Designing a minibinder against a bacterial Imm33-like domain-containing protein

A tyrosine set among acidic residues on a beta strand was the most distinctive feature of this site on the target, a bacterial Imm33-like domain-containing protein. The structures and binding outcomes described here all came from computation, and none was measured.

Target sequence: MRSSKEVCLKFDVTPYPIDGGEKLGIAIETIGKLPINGMRLEPENGTCGWFIWCGEEFSEDDDFFKPLHVNHIGNYLPEIEPYLSLPPGFRFLIAGEYEDVWHDPELGSM

Starting binder, 81 residues: QSLYERLKEAYERNPYFRLALEGMSEENFQRLIRFVEENGGESDVLISIIMNRLGRIAKQKGIKLTDEDWDRIFDEVEKLV

Predicted structure:
């Protein structure tokens, strides 16, 4: 598995580390679909800022994303772990070895 | 004709397809093709990635597409795969 340092180096960003005790939002009911999406908002009160969903469905319903401690992500989606040090404002999209990482300036206004 | 060859021809003929692939390395393009072929030719994932990239890049460039444009483009991309 690639390290988060390797991913941040490839995409020329300074790592913004996560702590295993922090929480992220994950759309658990979408797991198993592709592609896998992540977006990182500014961290707040015990969150690392990540929101993760799979497939094409994205919902703003309050129940779409469930909280998950970062140290448990390996039980759900270990393939995203290398991307979790990308800084706030960044997004990723992966499917197998295909990967897309970019800065989304609109995330700063959310 | 292989998926790679079909997509390369689409790149030469379709300006929206060229826009969607902007900034994608040849290596990452090969990874996308390998993924689709290894997963039973899952064209829905390929279409999803292309349309997602098109939306992102059009927005970055200030290109505004109507709902009719999006529907037409989706139909065109779907025919490629």
């Amino acid at each position: 598995m690639r390290s988060s340092k390797e991913v941040c180096l490839k995409f020329d960003v300074t790592p913004y580390p996560i702590d295993g005790g922090e929480k992220l939002g994950i759309a658990i009911e979408t797991i198993g679909k592709l592609p896998i999406n992540g977006m990182r908002l500014e961290p707040e009160n015990g969150t690392c800022g990540w929101f993760i969903w799979c497939g094409e469905e994205f919902s703003e319903d309050d129940d779409f994303f469930k909280p998950l401690h970062v140290n448990h992500i390996g039980n759900y989606l270990p393939e995203i772990e290398p991307y979790l040090s990308l800084p706030p404002g960044f997004r990723f999209l992966i499917a197998g070895e295909y990967e897309d990482v970019w800065h989304d300036p609109e995330l700063g206004s959310m | 004709q292989s998926l790679y060859e079909r997509l390369k021809e689409a790149y030469e003929r379709n300006p929206y397809f060229r826009l969607a692939l902007e900034g994608m390395s040849e290596e990452n393009f090969q990874r996308l093709i390998r993924f689709v072929e290894e997963n039973g030719g899952e064209s829905d994932v390929l279409i999803s990635i292309i349309m997602n990239r098109l939306g992102r890049i059009a927005k970055q460039k200030g290109i505004k597409l109507t709902d009719e444009d999006w529907d037409r483009i989706f139909d065109e991309v779907e025919k490629l795969v």

That tyrosine, target Tyr98, was met by binder Met24, Asn28, Leu32 and Ile49. The binder's third and fourth helices supplied most of the starting interface. Each candidate was made from the running best and compared with it, beginning with this design.

1. K59Y replaced a lysine on the binder's fourth helix that lay against target Glu106 and formed a salt bridge with it. If this substitution was introduced, binding was predicted to stay about the same, and it was not kept. The tyrosine still rested on Glu106 and made a hydrogen bond to it, which may have compensated for the lost charge pair.

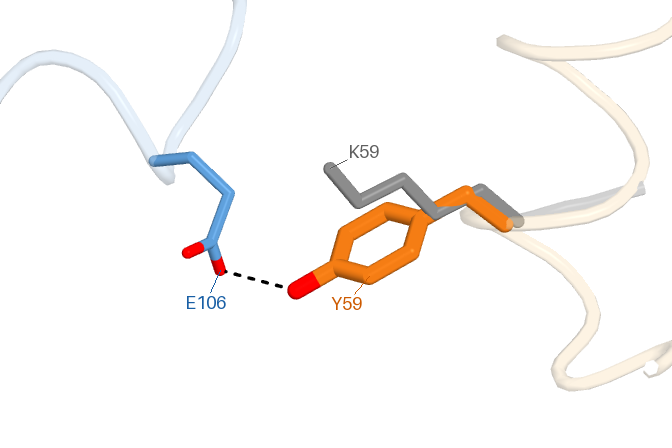
K59Y beside target Glu106, with the old side chain in gray, the new one in orange and the target in blue. Each close-up shows one of several predicted models, with close polar atoms joined by dashes; the text goes by what most predictions agree on, which may be fewer bonds.

2. R53M and R56K changed two fourth-helix arginines, both salt-bridged to target Asp100, with binder Arg56 also leaning on target Trp102. Introduced together, they gave a predicted affinity that was severely compromised, and both were dropped. Lys56 preserved the arginine's contacts, whereas Met53 only grazed target Tyr98 and Asp100. New contacts elsewhere, with target Pro35, Trp102 and Asp104, did not make up the difference. The lost salt bridge at position 53 seemed the likelier cause, though this pair alone could not establish that.

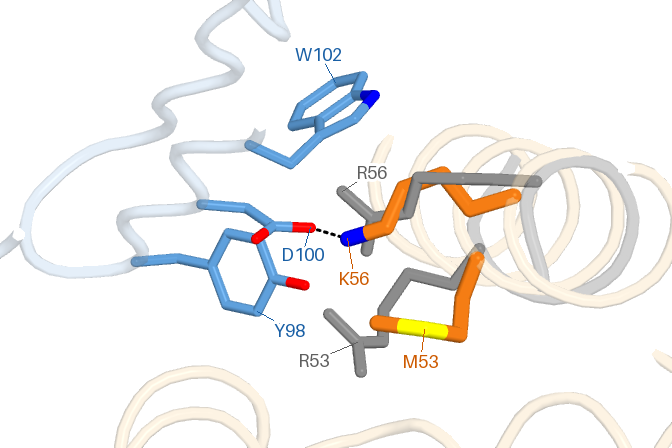
R53M and R56K with target Tyr98, Asp100 and Trp102.

3. S48D put an acid in place of a fourth-helix serine that touched target Glu56. As long as it was included, the binder was expected to track the running best closely, so serine stayed. Asp48 brought a negative charge close to Glu56. Such a pairing is normally repulsive, but solvent or side-chain movement may have softened it.

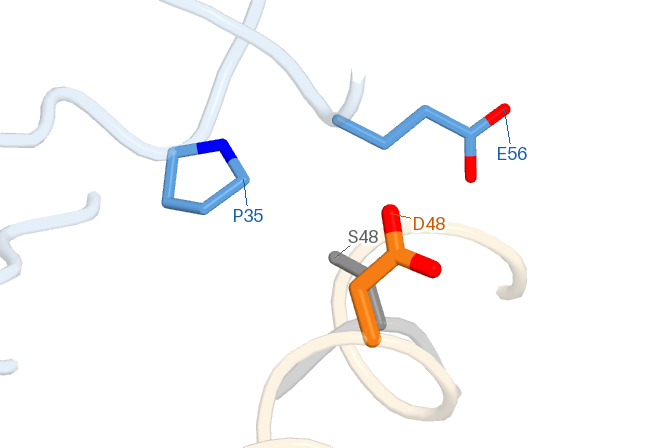
S48D with target Pro35 and Glu56.

4. F35W enlarged a third-helix phenylalanine that nestled against target Leu34, Ala95 and Gly96. If tryptophan went in, modelled binding weakened sharply, and the candidate was discarded. Trp35 still reached Leu34 and Ala95, though not Gly96. That small difference hardly explained the drop; possibly the bulkier ring fitted this hydrophobic patch poorly.

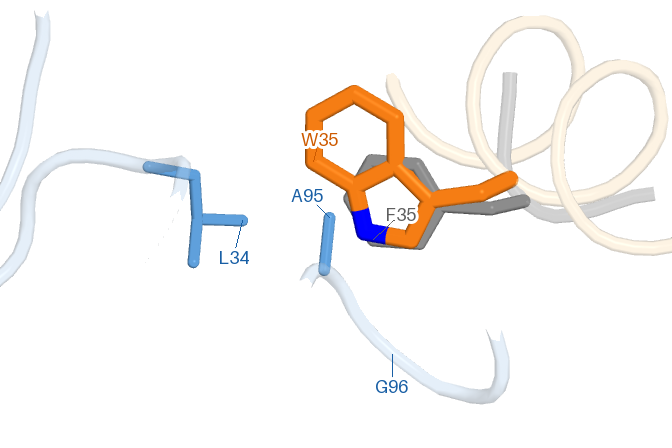
F35W with target Leu34, Ala95 and Gly96.

5. R56Y exchanged the binder arginine that paired with target Asp100 and rested on Trp102. Once introduced, it gave a predicted affinity that was conserved, and the running best stood. Tyr56 contacted both partners and hydrogen-bonded to Asp100, while binder Asn52 and Arg53 settled against Trp102 and Asp100, respectively. A positive charge therefore seemed dispensable at position 56.

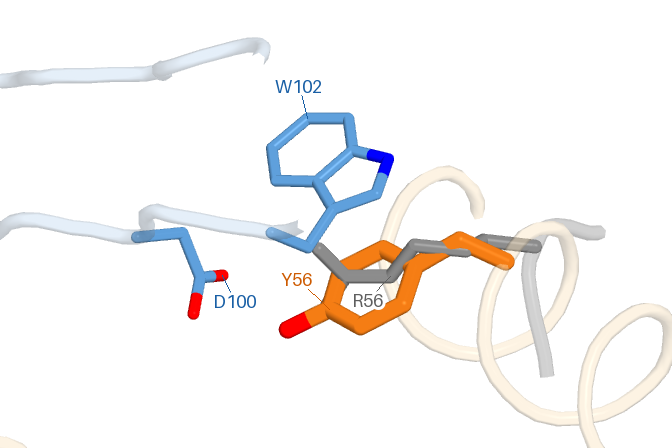
R56Y with target Asp100 and Trp102.

6. K59R swapped the binder lysine paired with target Glu106 for another basic residue. With it included, the binder was predicted to stay level with the running best, and lysine remained. Arg59 held the salt bridge without the lysine's close packing, suggesting that the exact fit there mattered little.

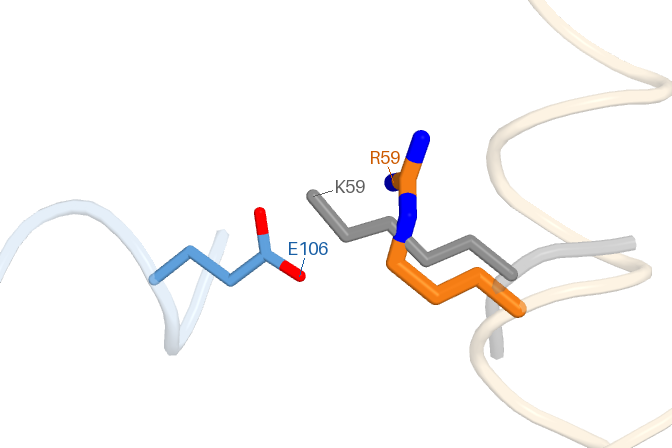
K59R with target Glu106.

7. N28L replaced a third-helix asparagine that sat against target Tyr98 and hydrogen-bonded to the backbone of Glu99. If leucine was introduced, binding was predicted to weaken greatly, so it was rejected. Leu28 still touched Tyr98, but its hydrocarbon side chain could not make the hydrogen bond. Since the two residues are similar in size, the loss of that bond was the likely cause.

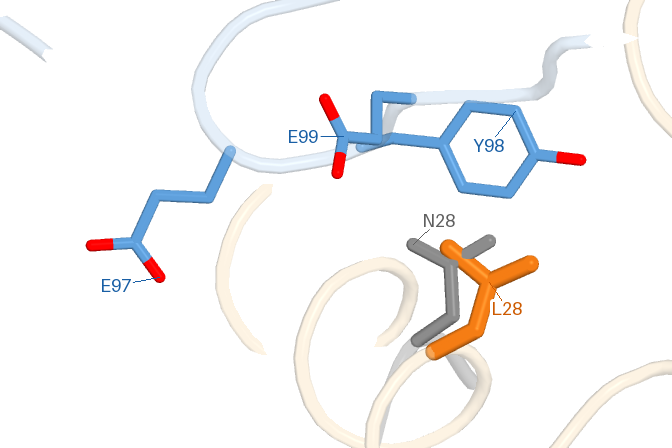
N28L with target Glu97, Tyr98 and Glu99.

8. R31N shortened a third-helix arginine that contacted target Glu97, formed a salt bridge with Glu99 and lay near the like charge of target Lys10. Introduced into the binder, it gave an improved computed affinity, and this candidate became the running best. Asn31 hydrogen-bonded to the backbone of Glu97 and fitted against Glu97 and Tyr98. The backbone bond and relief from Lys10 repulsion plausibly outweighed the lost salt bridge.

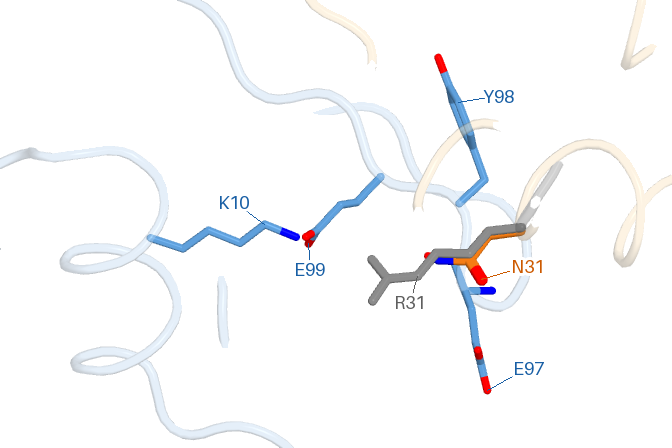
R31N with target Lys10, Glu97, Tyr98 and Glu99.

9. R53M, now tried singly on the binder carrying Asn31, replaced an arginine salt-bridged to target Asp100. As long as it was present, the binder was predicted to fall far short of the running best, and arginine was retained. Met53 again only brushed target Tyr98 and Asp100. This substitution was thus enough for a large loss by itself, probably because a neutral side chain could not replace that charge pair.

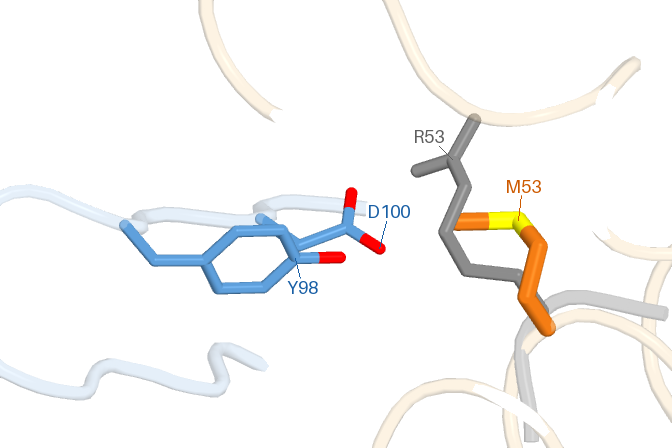
R53M with target Tyr98 and Asp100.

10. F35N and R56F altered binder Phe35, which lay on target Leu34 and Ala95, and binder Arg56, which engaged target Asp100 and Trp102. If both were introduced, predicted binding fell steeply, and neither was kept. The binder could not be placed reliably, leaving no new contacts to interpret. Because position 56 had accepted tyrosine, suspicion fell on the loss of the hydrophobic ring at 35, but the effects were not separated.

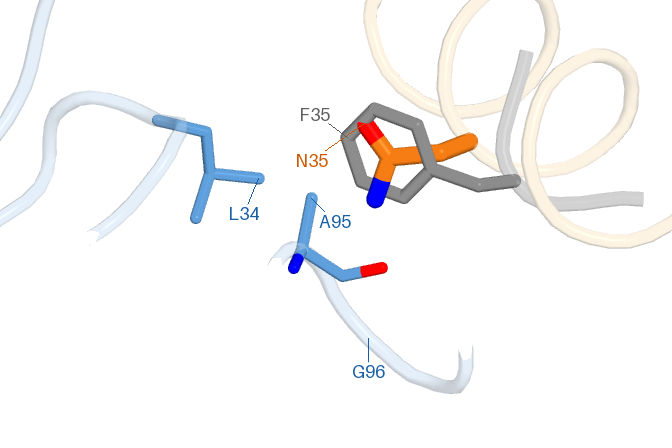
F35N with target Leu34, Ala95 and Gly96.

11. D44H changed a fourth-helix aspartate that only just reached target Glu56. Placed in the binder, it gave a higher predicted affinity and joined R31N in the running best. His44 made only glancing contact with target Leu34 and Glu56, so packing did not explain the gain. Removing a negative charge near Glu56 may have helped.

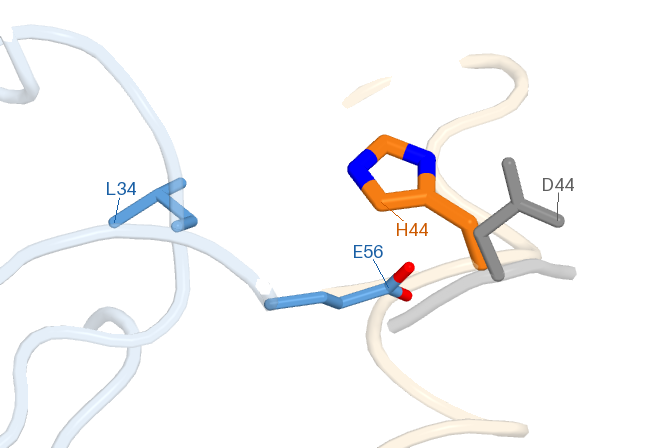
D44H with target Leu34 and Glu56.

12. Y16L replaced a second-helix tyrosine that had no stable contact with the target. With leucine included, the binder was expected to match the running best, and the substitution was not adopted. Leu16 also stayed off the interface. Binder His44 came to rest against target Glu56, without evident benefit.

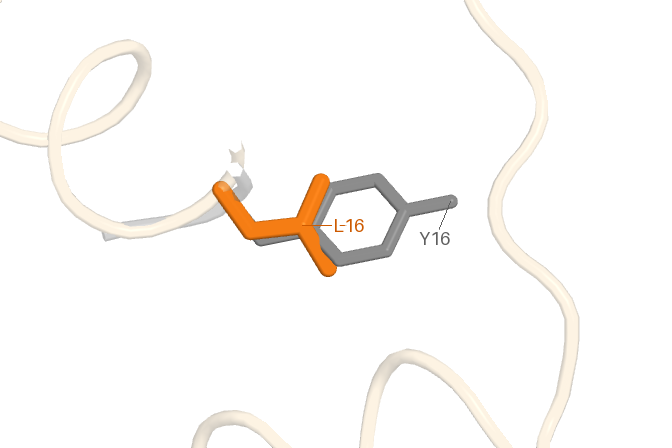
Y16L, with no target residue near enough to draw.

13. N31D and K59N changed binder Asn31, hydrogen-bonded to the backbone of target Glu97, and binder Lys59, paired with target Glu106. If the two went in together, binding was predicted to become much weaker, and both were discarded. Asp31 touched Glu97 and Tyr98 but lost the backbone bond and set its charge beside that of Glu97. Asn59 made no lasting contact. Either could have contributed, although an acid that cannot donate a hydrogen bond looked particularly ill suited to position 31.

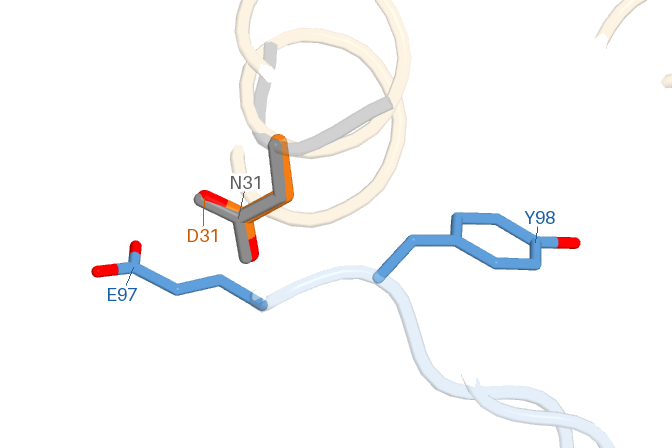
N31D with target Glu97 and Tyr98.

14. N28R and R53F replaced binder Asn28, which met target Tyr98 and the Glu99 backbone, and binder Arg53, a partner of target Asp100. Introduced as a pair, they left the modelled affinity badly compromised and were not carried forward. No dependable bound arrangement emerged. Both positions had already been sensitive to single substitutions, so losing either polar interaction might have been responsible.

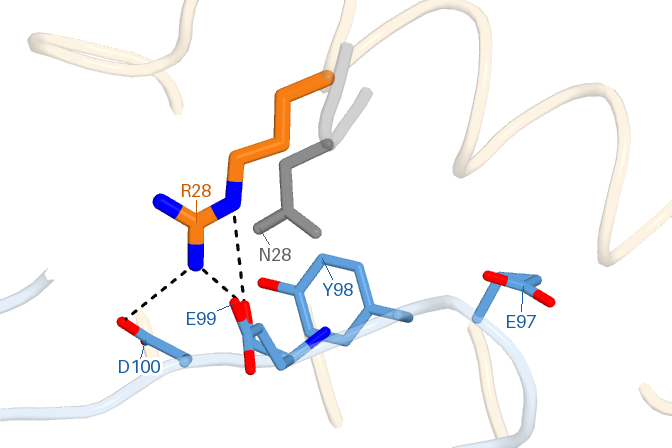
N28R with target Glu97, Tyr98, Glu99 and Asp100.

15. K8I exchanged a first-helix lysine that made no regular contact with the target. As long as it was included, the binder was predicted to keep pace with the running best, which stayed unchanged. Ile8 did not engage the target either. The contact between binder Ser48 and target Glu56 disappeared, apparently at little cost.

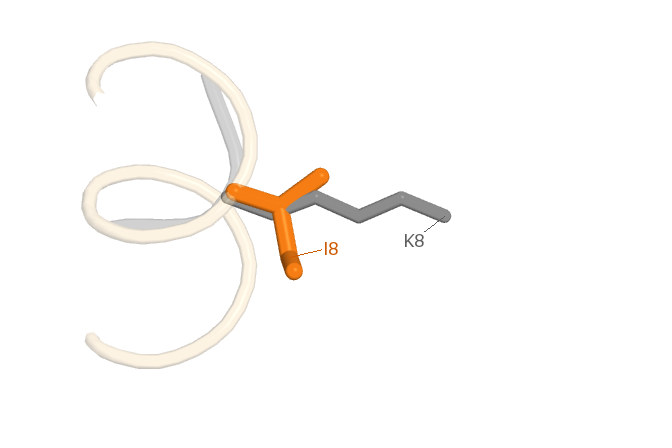
K8I, with no target residue within drawing distance.

16. I49L moved the branch point of a fourth-helix side chain seated against target Leu93 and Tyr98. If leucine was introduced, binding was expected to weaken, so isoleucine stayed. Leu49 kept both partners and also reached target Pro35, so the contacts alone did not account for the decline. Isoleucine's shape may simply have matched this surface better.

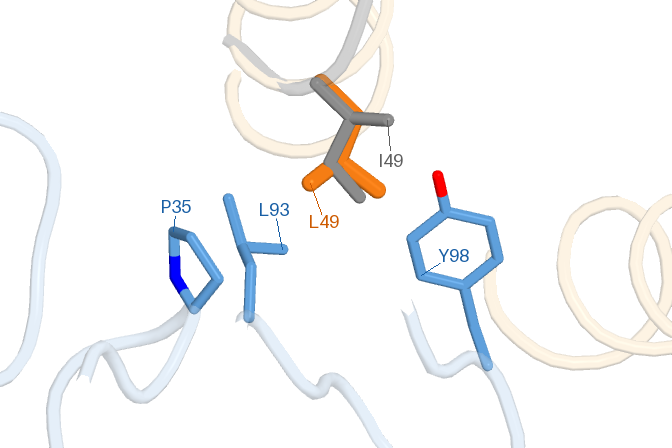
I49L with target Pro35, Leu93 and Tyr98.

17. A10L and S48F enlarged binder Ala10, a first-helix residue outside the interface, and binder Ser48, which touched target Glu56. Introduced together, they gave an improved predicted affinity, and both entered the running best. Phe48 lay against target Pro35 as well as Glu56, while Leu10 made no persistent target contact. Aromatic rings often sit well on proline, making Phe48 the more obvious explanation, but an effect of Leu10 on the binder's fold could not be excluded.

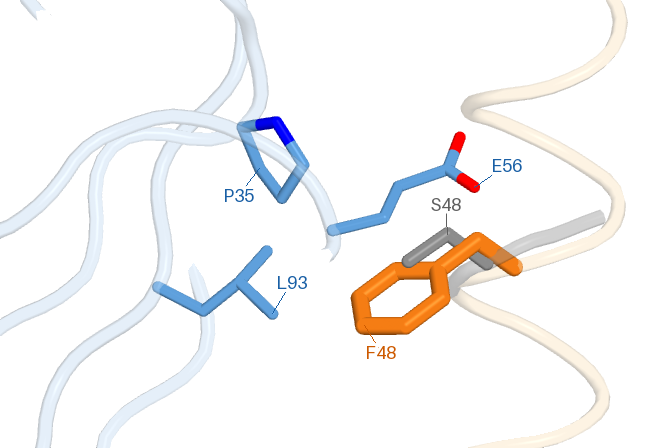
S48F with target Pro35, Glu56 and Leu93.

18. R56W put tryptophan in place of the binder arginine spanning target Asp100 and Trp102. With it included, the binder was modelled as tracking the running best closely, and arginine was kept. Trp56 stayed on Trp102 without the salt bridge, and binder Arg53 gained packing against Asp100. As with tyrosine, an aromatic surface seemed an adequate replacement while Arg53 supplied the charge.

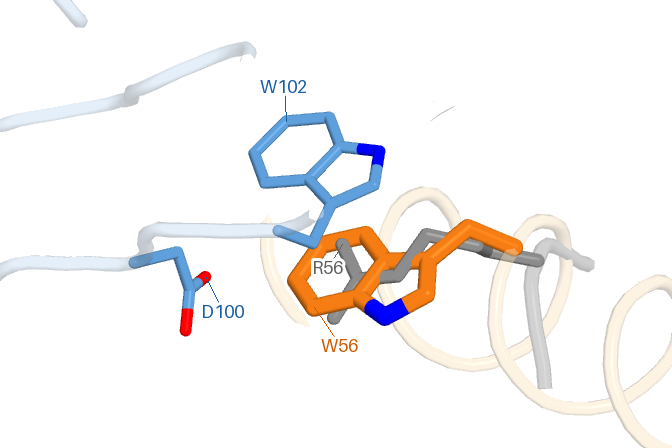
R56W with target Asp100 and Trp102.

19. V36I and F74E changed residues on the binder's third and fifth helices, neither in sustained contact with the target. If both were introduced, predicted binding stayed about the same, and they were not retained. Ile36 and Glu74 also remained outside the interface, which probably explained the result, though it did not show that the fold was equally stable.

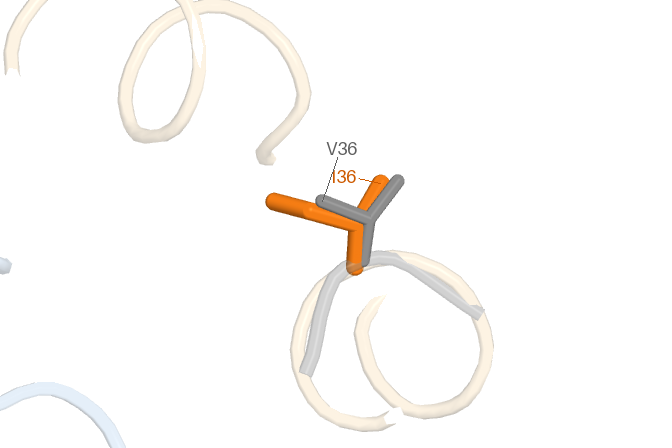
V36I, with no target residue close enough to appear.

The best design overall was candidate 17, which carried A10L, R31N, D44H and S48F. It was predicted to bind far better than the starting design, with a confidently modelled interface in which binder His44 hydrogen-bonded to target Glu56.

Final binder: QSLYERLKELYERNPYFRLALEGMSEENFQNLIRFVEENGGESHVLIFIIMNRLGRIAKQKGIKLTDEDWDRIFDEVEKLV

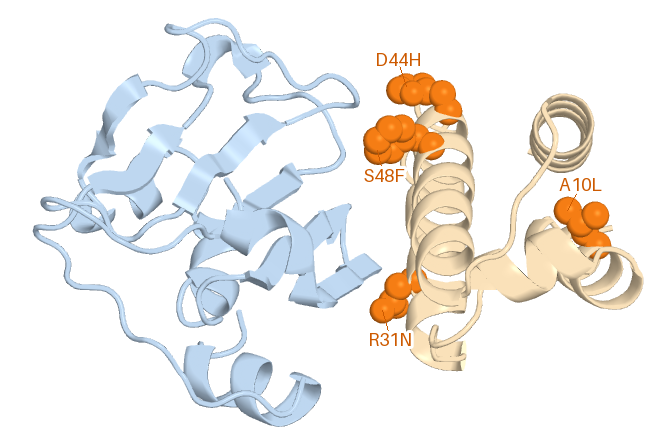
The whole final complex, with the target in pale blue, the binder in pale orange and the side chains that differ from the start as orange spheres.

Around target Tyr98, the predictions favored short, neutral hydrogen-bonding side chains: binder Asn28 for the backbone of target Glu99, and binder Asn31 for that of Glu97. Target Asp100 appeared to need a positive partner, supplied by binder Arg53. Other salt bridges were more negotiable. Binder position 56 accepted arginine, tyrosine or tryptophan against target Trp102, and position 59 accepted lysine, arginine or tyrosine beside target Glu106.

On the hydrophobic side, the predictions favored particular shapes: binder Phe35 on target Leu34 and Ala95, and binder Ile49 on target Leu93 and Tyr98. Near target Glu56 and Pro35 they preferred binder His44 and Phe48, the latter tested only alongside Leu10. Binder Met24, Leu32, Arg34 and Val45 also lined the interface but were never varied.

The binder substitutions they argued against most clearly were leucine at 28, tryptophan at 35 and methionine at 53, followed by leucine at 49. Arginine at 28, aspartate at 31, asparagine at 35 and phenylalanine at 53 also looked worth avoiding, although that evidence came only from paired substitutions.